# A nanobody against a YciI family protein

The target was a YciI family protein from Luteolibacter, possibly a single domain of it. The site was a largely helical surface where small and nonpolar side chains lay among charged ones.

Target sequence: MQFVLLIIHADPARWNSLTTDQRNEVHEACGVWHQELVDKGVAVHAVGLQAPDTTTVVRQKSGSVIVTDGPFSESKEVIGGFEIIDCASKEEAIAIAGRFPALDAGAVIEVRPTVTGPCKD

Starting nanobody (VHH): QVKLQESGGGLVQPGGSLRLSCASSVPLDDIVRVGWYRQAPGKQRELVAGIIGYSYTKYADSVKGRFTISRDDAKNTVFLQMNSLTTEDTAVYYCNAQVLEDLRFQDYWGQGTQVTVSS

The two are predicted to dock like this:
Amino acid sequence: MQFVLLIIHADPARWNSLTTDQRNEVHEACGVWHQELVDKGVAVHAVGLQAPDTTTVVRQKSGSVIVTDGPFSESKEVIGGFEIIDCASKEEAIAIAGRFPALDAGAVIEVRPTVTGPCKD
Amino acid sequence: QVKLQESGGGLVQPGGSLRLSCASSVPLDDIVRVGWYRQAPGKQRELVAGIIGYSYTKYADSVKGRFTISRDDAKNTVFLQMNSLTTEDTAVYYCNAQVLEDLRFQDYWGQGTQVTVSS
Repeated sequence: MQFVLLIIHADPARWNSLTTDQRNEVHEACGVWHQELVDKGVAVHAVGLQAPDTTTVVRQKSGSVIVTDGPFSESKEVIGGFEIIDCASKEEAIAIAGRFPALDAGAVIEVRPTVTGPCKD
Repeated sequence: QVKLQESGGGLVQPGGSLRLSCASSVPLDDIVRVGWYRQAPGKQRELVAGIIGYSYTKYADSVKGRFTISRDDAKNTVFLQMNSLTTEDTAVYYCNAQVLEDLRFQDYWGQGTQVTVSS
């Protein structure tokens, strides 16, 4: 089963309160966490995203496609990246997410299964 | 049901060392977070050291550089090496494991082991 682990920077004040050394420790630990997923054959794809101020928004308005700069939302909670995993169950996906080191540094993970065909039971 | 058994507590002089052990009834790979907490008389239980996932360790500021948490997966055991002990380290030390069961994280606690630092 494939899941998206959507990594959300839910508490930027918490992250910003860390020292450079503490942030480096978190980044290194997240790398080990990812490598363990690779070693187990669970990791499908992972991507980190740049800061929200690099965002471009594309939408349709009144019959025209328009482009605006900056983040879509004023929310302090921003998407920082994602991991796609292939594992046996939702329980396993939640356990994997629970081991994510940045949960203690202001991150949240949204665990969401992917669509794999018709939406039928 | 996860069962945790602490050992290694005792009486020690200031500047001394102790090594606490926490034996788990389940493989450590089944545990999402494992750690040591302590509770001094009249105080709330506080985190001392923890392992998140496989290798990410965290320490309370008061013990950083003096205490080391580690794990031995073959023995299903977590250790706390405590060096340069002071009287302020006197407390009951508890092992905690957080495990995912039925889509919920459950906490399991040991009985505690007394550490007394006295001259």

Numbering runs sequentially along each chain, without an antibody scheme, and residues belong to the nanobody unless marked as the target's. All structures and effects on binding were computed predictions, not measurements. Each trial modified the best design so far and was compared with it, and mutations were carried forward only where stated.

## Trial 1

I52→K in CDR2 was combined with L103→Y in CDR3. I52 had packed against target R99, and L103 against target E91 and I94.

The pair was predicted to weaken binding greatly, and no reliable pose emerged. Lysine may have been unwelcome beside an arginine, or tyrosine too bulky for the leucine's place.

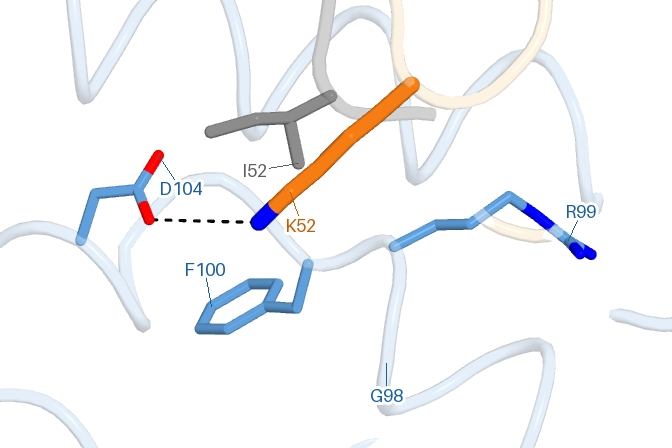
I52→K near target G98, R99 and D104, with the old side chain gray, the new one orange and target residues blue. In every panel, a dashed line is a polar contact in that particular model; the description keeps to bonds found in a majority of the models.

## Trial 2

This trial made D29→R in CDR1 and I52→N in CDR2. Both old residues had met target R99, D29 through a backbone hydrogen bond and I52 through packing.

The variant came out far behind in the prediction, with its placement uncertain. Plausibly, R29 brought an unfavorable positive charge near target R99, while N52 offered less nonpolar surface to that arginine's long stem.

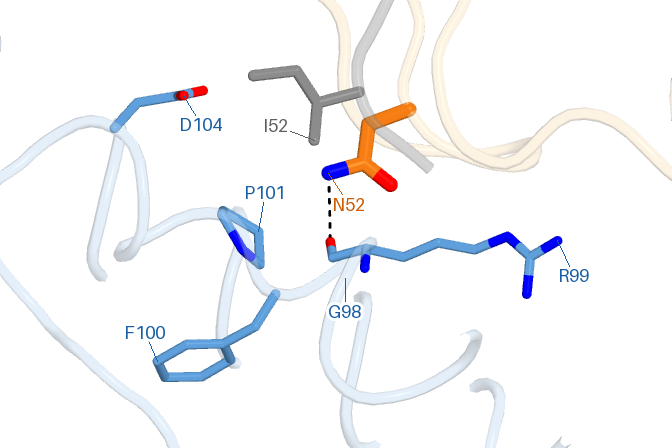
I52→N beside target G98, R99, P101 and D104.

## Trial 3

R33→N in CDR1 and K58→H in CDR2 replaced two salt-bridge partners of target D104. K58 had also packed against that aspartate and lain near the like-charged target R14.

A large destabilization of the complex was predicted, leaving no dependable pose. Asparagine is neutral and histidine mostly so, and losing both attractions to the aspartate probably cost too much.

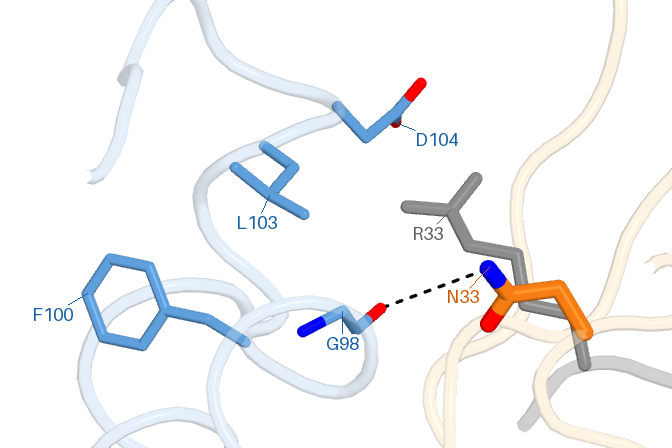
R33→N with target G98, L103 and D104.

## Trial 4

V32→I in CDR1 accompanied L100→K in CDR3. V32 had rested on target G98 and R99, and L100 on target E91, I94 and A95.

Predicted binding weakened sharply, and the nanobody could not be placed with confidence. Despite the nearby glutamate, lysine may have been a poor match for the nonpolar surface of target I94 and A95.

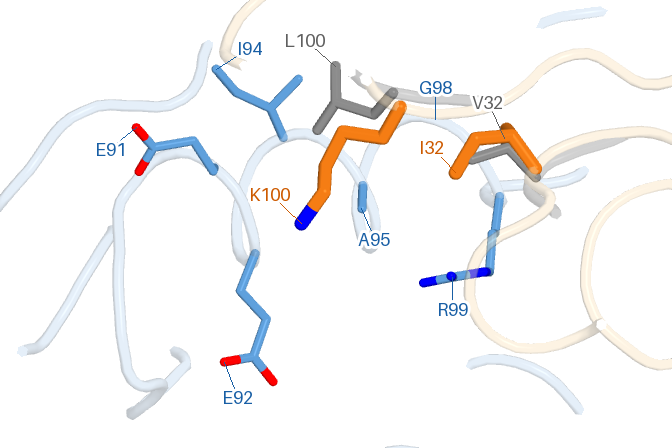
V32→I and L100→K facing target E91, I94, A95, G98 and R99.

## Trial 5

V32→I was next paired with L100→V. The outgoing residues were again V32, on target G98 and R99, and L100, on target E91, I94 and A95.

This combination was predicted to strengthen binding and became the best design so far. V100 kept all the leucine's partners, and I32 added target A95. Y56 reached target E25, while D102 gained a backbone hydrogen bond to target E91, bringing their negative charges close. Since only position 100 differed from trial 4, valine was clearly favored over lysine there, probably for its compact, nonpolar shape.

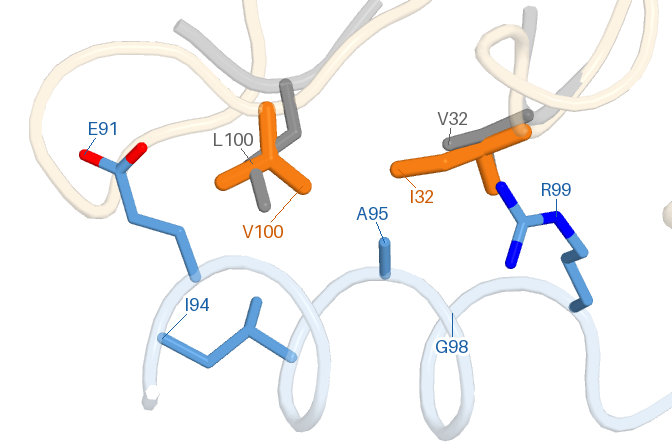
L100→V and V32→I against target E91, I94, A95, G98 and R99.

## Trial 6

I32→V restored the original CDR1 residue, and D102→N altered CDR3. I32 had touched target A95, G98 and R99, while D102 had made a backbone hydrogen bond to the like-charged target E91.

The variant came out ahead in the prediction and was carried forward. V32 retained the isoleucine's contacts, and N102 kept the hydrogen bond without the charge. Relief of repulsion was the likely benefit, although neither mutation was tested alone.

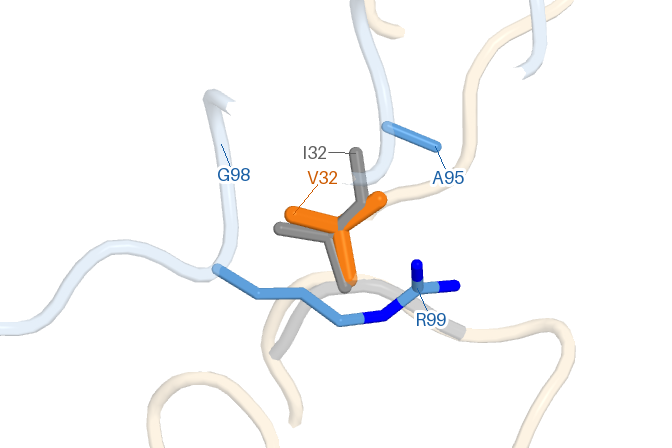
I32→V next to target A95, G98 and R99.

## Trial 7

D30→G in CDR1 was tested with F105→W in CDR3. D30 had only grazed target R99, whereas F105 had packed on target I94 and G98.

Predicted binding was essentially unchanged, and neither mutation was kept. G30 made no lasting contact, and W105 touched target G98 but not I94, suggesting that the lost contacts mattered little.

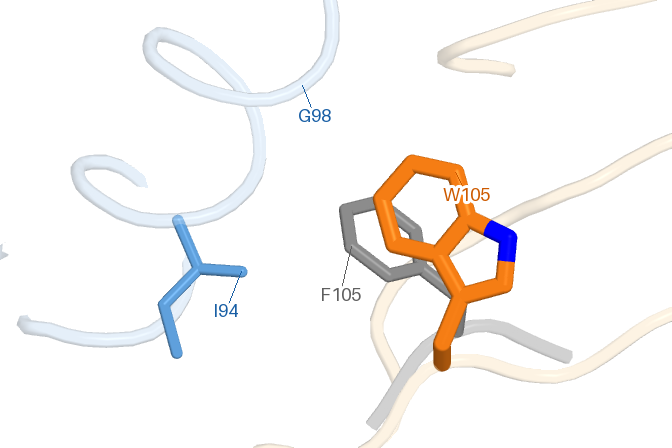
F105→W near target I94 and G98.

## Trial 8

The mutations were I31→Y in CDR1 and Y56→E in CDR2. I31 had brushed target R99, and Y56 had lain across target E25, A29 and P101.

Together they were predicted to destabilize the complex severely. Y31 gained a backbone hydrogen bond to target R99, but E56 kept only target P101. V32 also lost target R99, and F105 lost target G98. A carboxylate probably suited neither the nonpolar patch nor the nearby target E25.

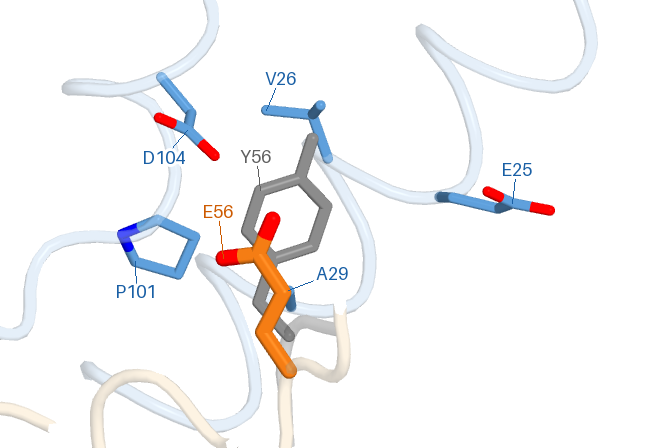
Y56→E with target E25, A29, P101 and D104.

## Trial 9

I52→K returned in CDR2, now with E101→A in CDR3. I52 had packed on target R99 and D104, while E101 had scarcely met target E91.

The prediction put this variant far behind. A101 remained marginal, but K52 stayed against target R99, hydrogen-bonded to the backbone of target G98 and formed a salt bridge with target D104. Y56 also hydrogen-bonded to that aspartate. Meanwhile R33 lost its salt bridge, Y54 left target R99, and Y56 left target E25. The lysine's new bonds apparently came at its neighbors' expense.

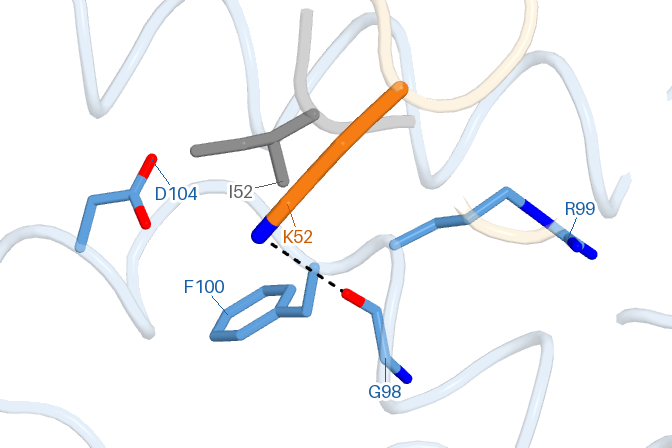
I52→K among target G98, R99, F100 and D104.

## Trial 10

V100→F and N102→S both changed CDR3. V100 had sat on target E91, I94 and A95, and N102 had made a backbone hydrogen bond to target E91.

Much weaker binding was predicted. F100 lost target A95, and S102 had no consistent contact. L103 lost its packing on target K90 and its backbone bond to target E91, and Y54 left target R99. The large ring may have pushed the loop out of position.

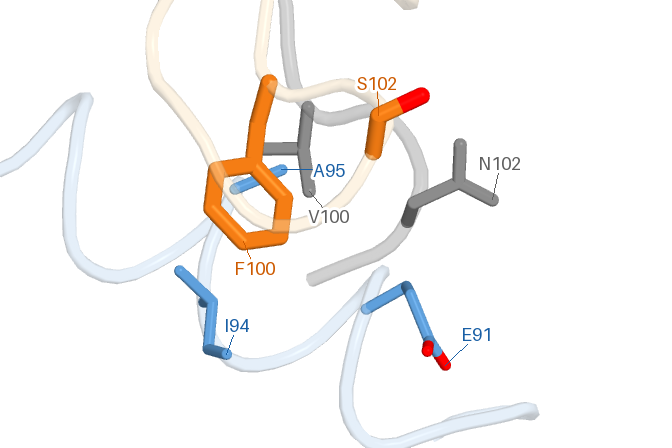
V100→F and N102→S opposite target E91, I94 and A95.

## Trial 11

I31→T in CDR1 joined Y54→F and Y56→M in CDR2. I31 had lightly touched target R99, Y54 had packed on target E36 and R99, and Y56 had covered target E25, A29 and P101.

The three were predicted to weaken binding substantially. T31 gained a backbone hydrogen bond to target R99, and F54 added target W33, while M56 lost target E25 and I52 lost target R99. These modest shifts did not readily explain so large a setback.

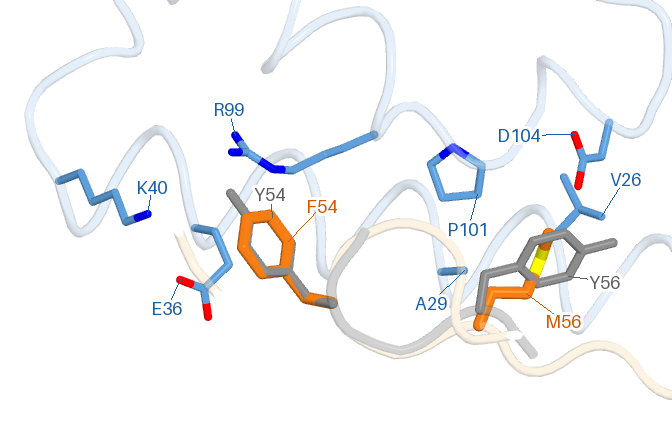
Y54→F and Y56→M near target A29, E36, K40, R99 and P101.

## Trial 12

Y54→M in CDR2 came with L103→R in CDR3. Y54 had leaned on target E36 and R99. L103 had packed on target K90, E91 and I94, with a backbone hydrogen bond to that glutamate.

This variant came out behind in the prediction. M54 barely reached target E36. R103 kept the hydrogen bond and packed on target K90 and I94, but placed its positive charge near the lysine's. Lost aromatic packing and added repulsion could both have contributed.

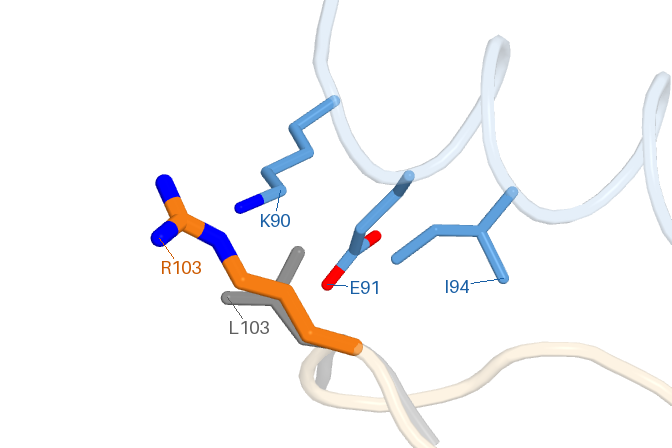
L103→R beside target K90, E91 and I94.

## Trial 13

G53→D in CDR2 was paired with L103→K in CDR3. G53 had just touched target R99, while L103 had lain against target K90, E91 and I94 and made its backbone bond.

The complex was predicted to be far less stable, with no trustworthy pose. Lysine may have been repelled by target K90, and replacing glycine may have strained CDR2.

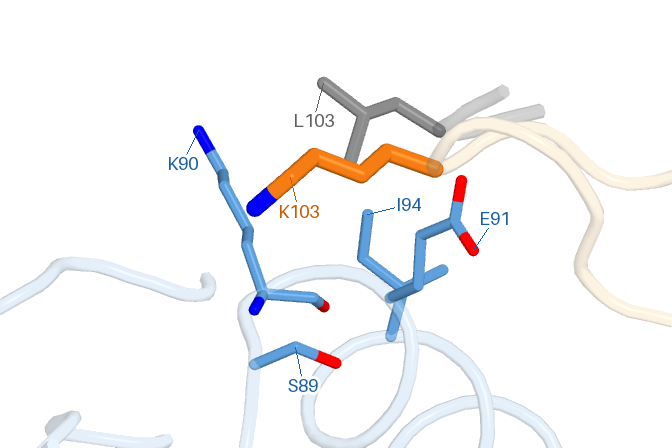
L103→K, laid onto the earlier design's pose, with target K90, E91 and I94.

## Trial 14

I31→Q and R33→N in CDR1 were combined with Y54→Q in CDR2. I31 had grazed target R99, R33 had paired with target D104, and Y54 had packed on target E36 and R99.

The variant fell far behind in the prediction, and its pose was unresolved. Removing a salt bridge and an aromatic contact together may have been more than the neutral amides could offset.

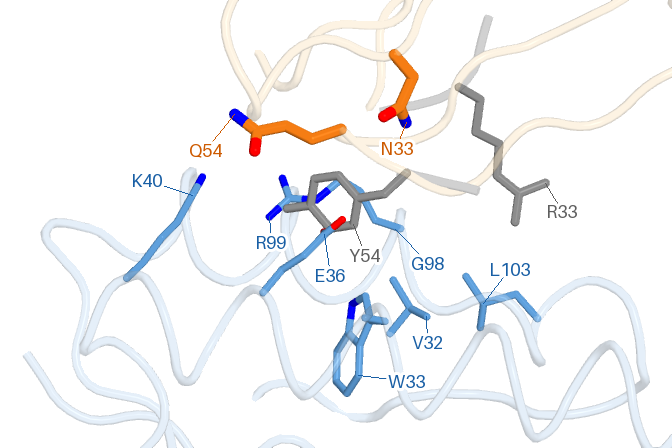
Y54→Q and R33→N near target W33, E36, K40, G98 and R99.

## Trial 15

V32→T in CDR1 accompanied N102→S in CDR3. V32 had packed on target A95, G98 and R99, and N102 had bonded through its backbone to target E91.

The pair was predicted to weaken binding. S102 preserved the hydrogen bond, but T32 lost target A95. Threonine resembles valine with a hydroxyl replacing one methyl, so added polarity was a plausible cause, though the serine may have contributed.

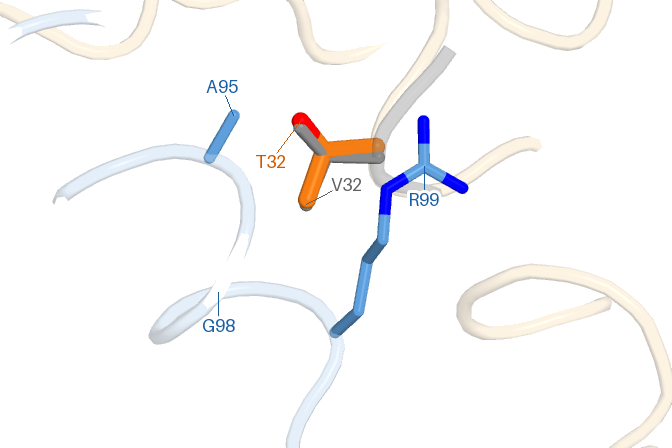
V32→T over target A95, G98 and R99.

## Trial 16

D30→N, Y56→L and F105→I changed CDR1, CDR2 and CDR3, respectively. D30 had skimmed target R99, Y56 had packed on target E25, A29 and P101, and F105 had touched target I94 and G98.

The mutations were predicted to stabilize the complex and were kept. N30 packed on target E91 and E92, L56 met target A29 and V32, and I105 made no persistent contact. I31 and S55 gained backbone hydrogen bonds to target R99 and E36, respectively, and Y54 packed on target K40. D29 and the nanobody's V32 lost their contacts with target R99, and R33 lost its salt bridge. The nanobody had apparently shifted, perhaps because neutral N30 tolerated the glutamates and leucine fitted the nonpolar patch, but no single mutation could be credited.

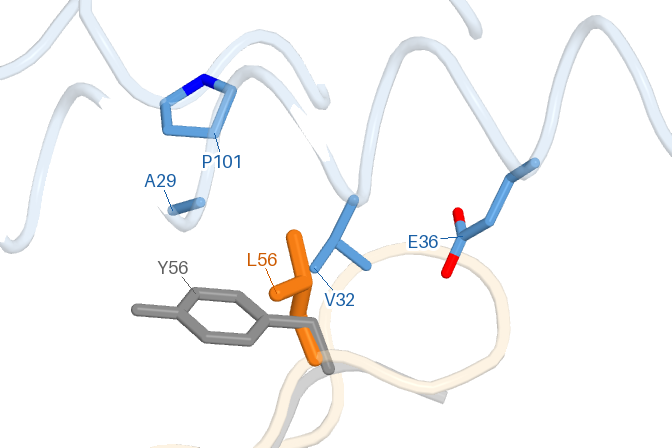
Y56→L, with the old nanobody laid onto the new pose, near target A29, V32, E36 and P101.

## The resulting design

Trial 16 gave the best design overall, carrying D30→N, Y56→L, L100→V, D102→N and F105→I. It came out far ahead of the start in the prediction, with moderate confidence in its interface.

Final sequence: QVKLQESGGGLVQPGGSLRLSCASSVPLDNIVRVGWYRQAPGKQRELVAGIIGYSLTKYADSVKGRFTISRDDAKNTVFLQMNSLTTEDTAVYYCNAQVVENLRIQDYWGQGTQVTVSS

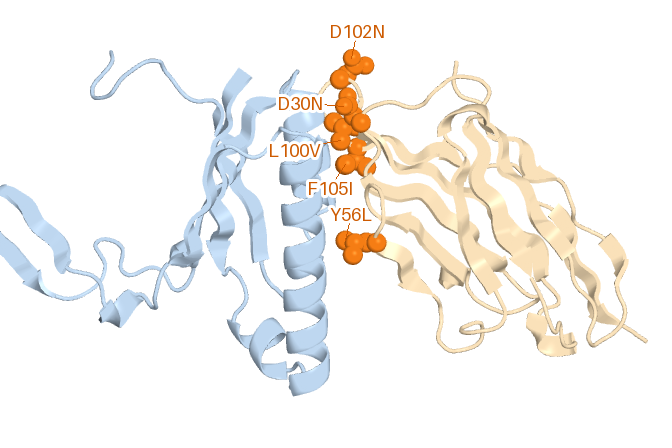
The final complex, with the target pale blue, the nanobody pale orange and side chains differing from the start as orange spheres.

## What this target wants from a binder

The predictions favored compact nonpolar side chains on the target's helices: V100 on target I94 and A95, V32 on target A95 and G98, and L56 on target A29 and V32. They also favored keeping I52 against target R99, Y54 against target E36 and K40, and L103 against target K90, E91 and I94.

Near target E91, the favored design placed neutral asparagines at positions 30 and 102. Backbone hydrogen bonds from I31, S55, N102 and L103 tied it to target R99, E36 and E91. The salt bridges to target D104 were absent from the final model, although both variants that replaced R33 fared poorly.

With the caution that mutations were always tested in combination, the predictions argued against lysine or phenylalanine at 100, polar replacements at 32 and 52, glutamate at 56, and positive charge at 103 beside target K90.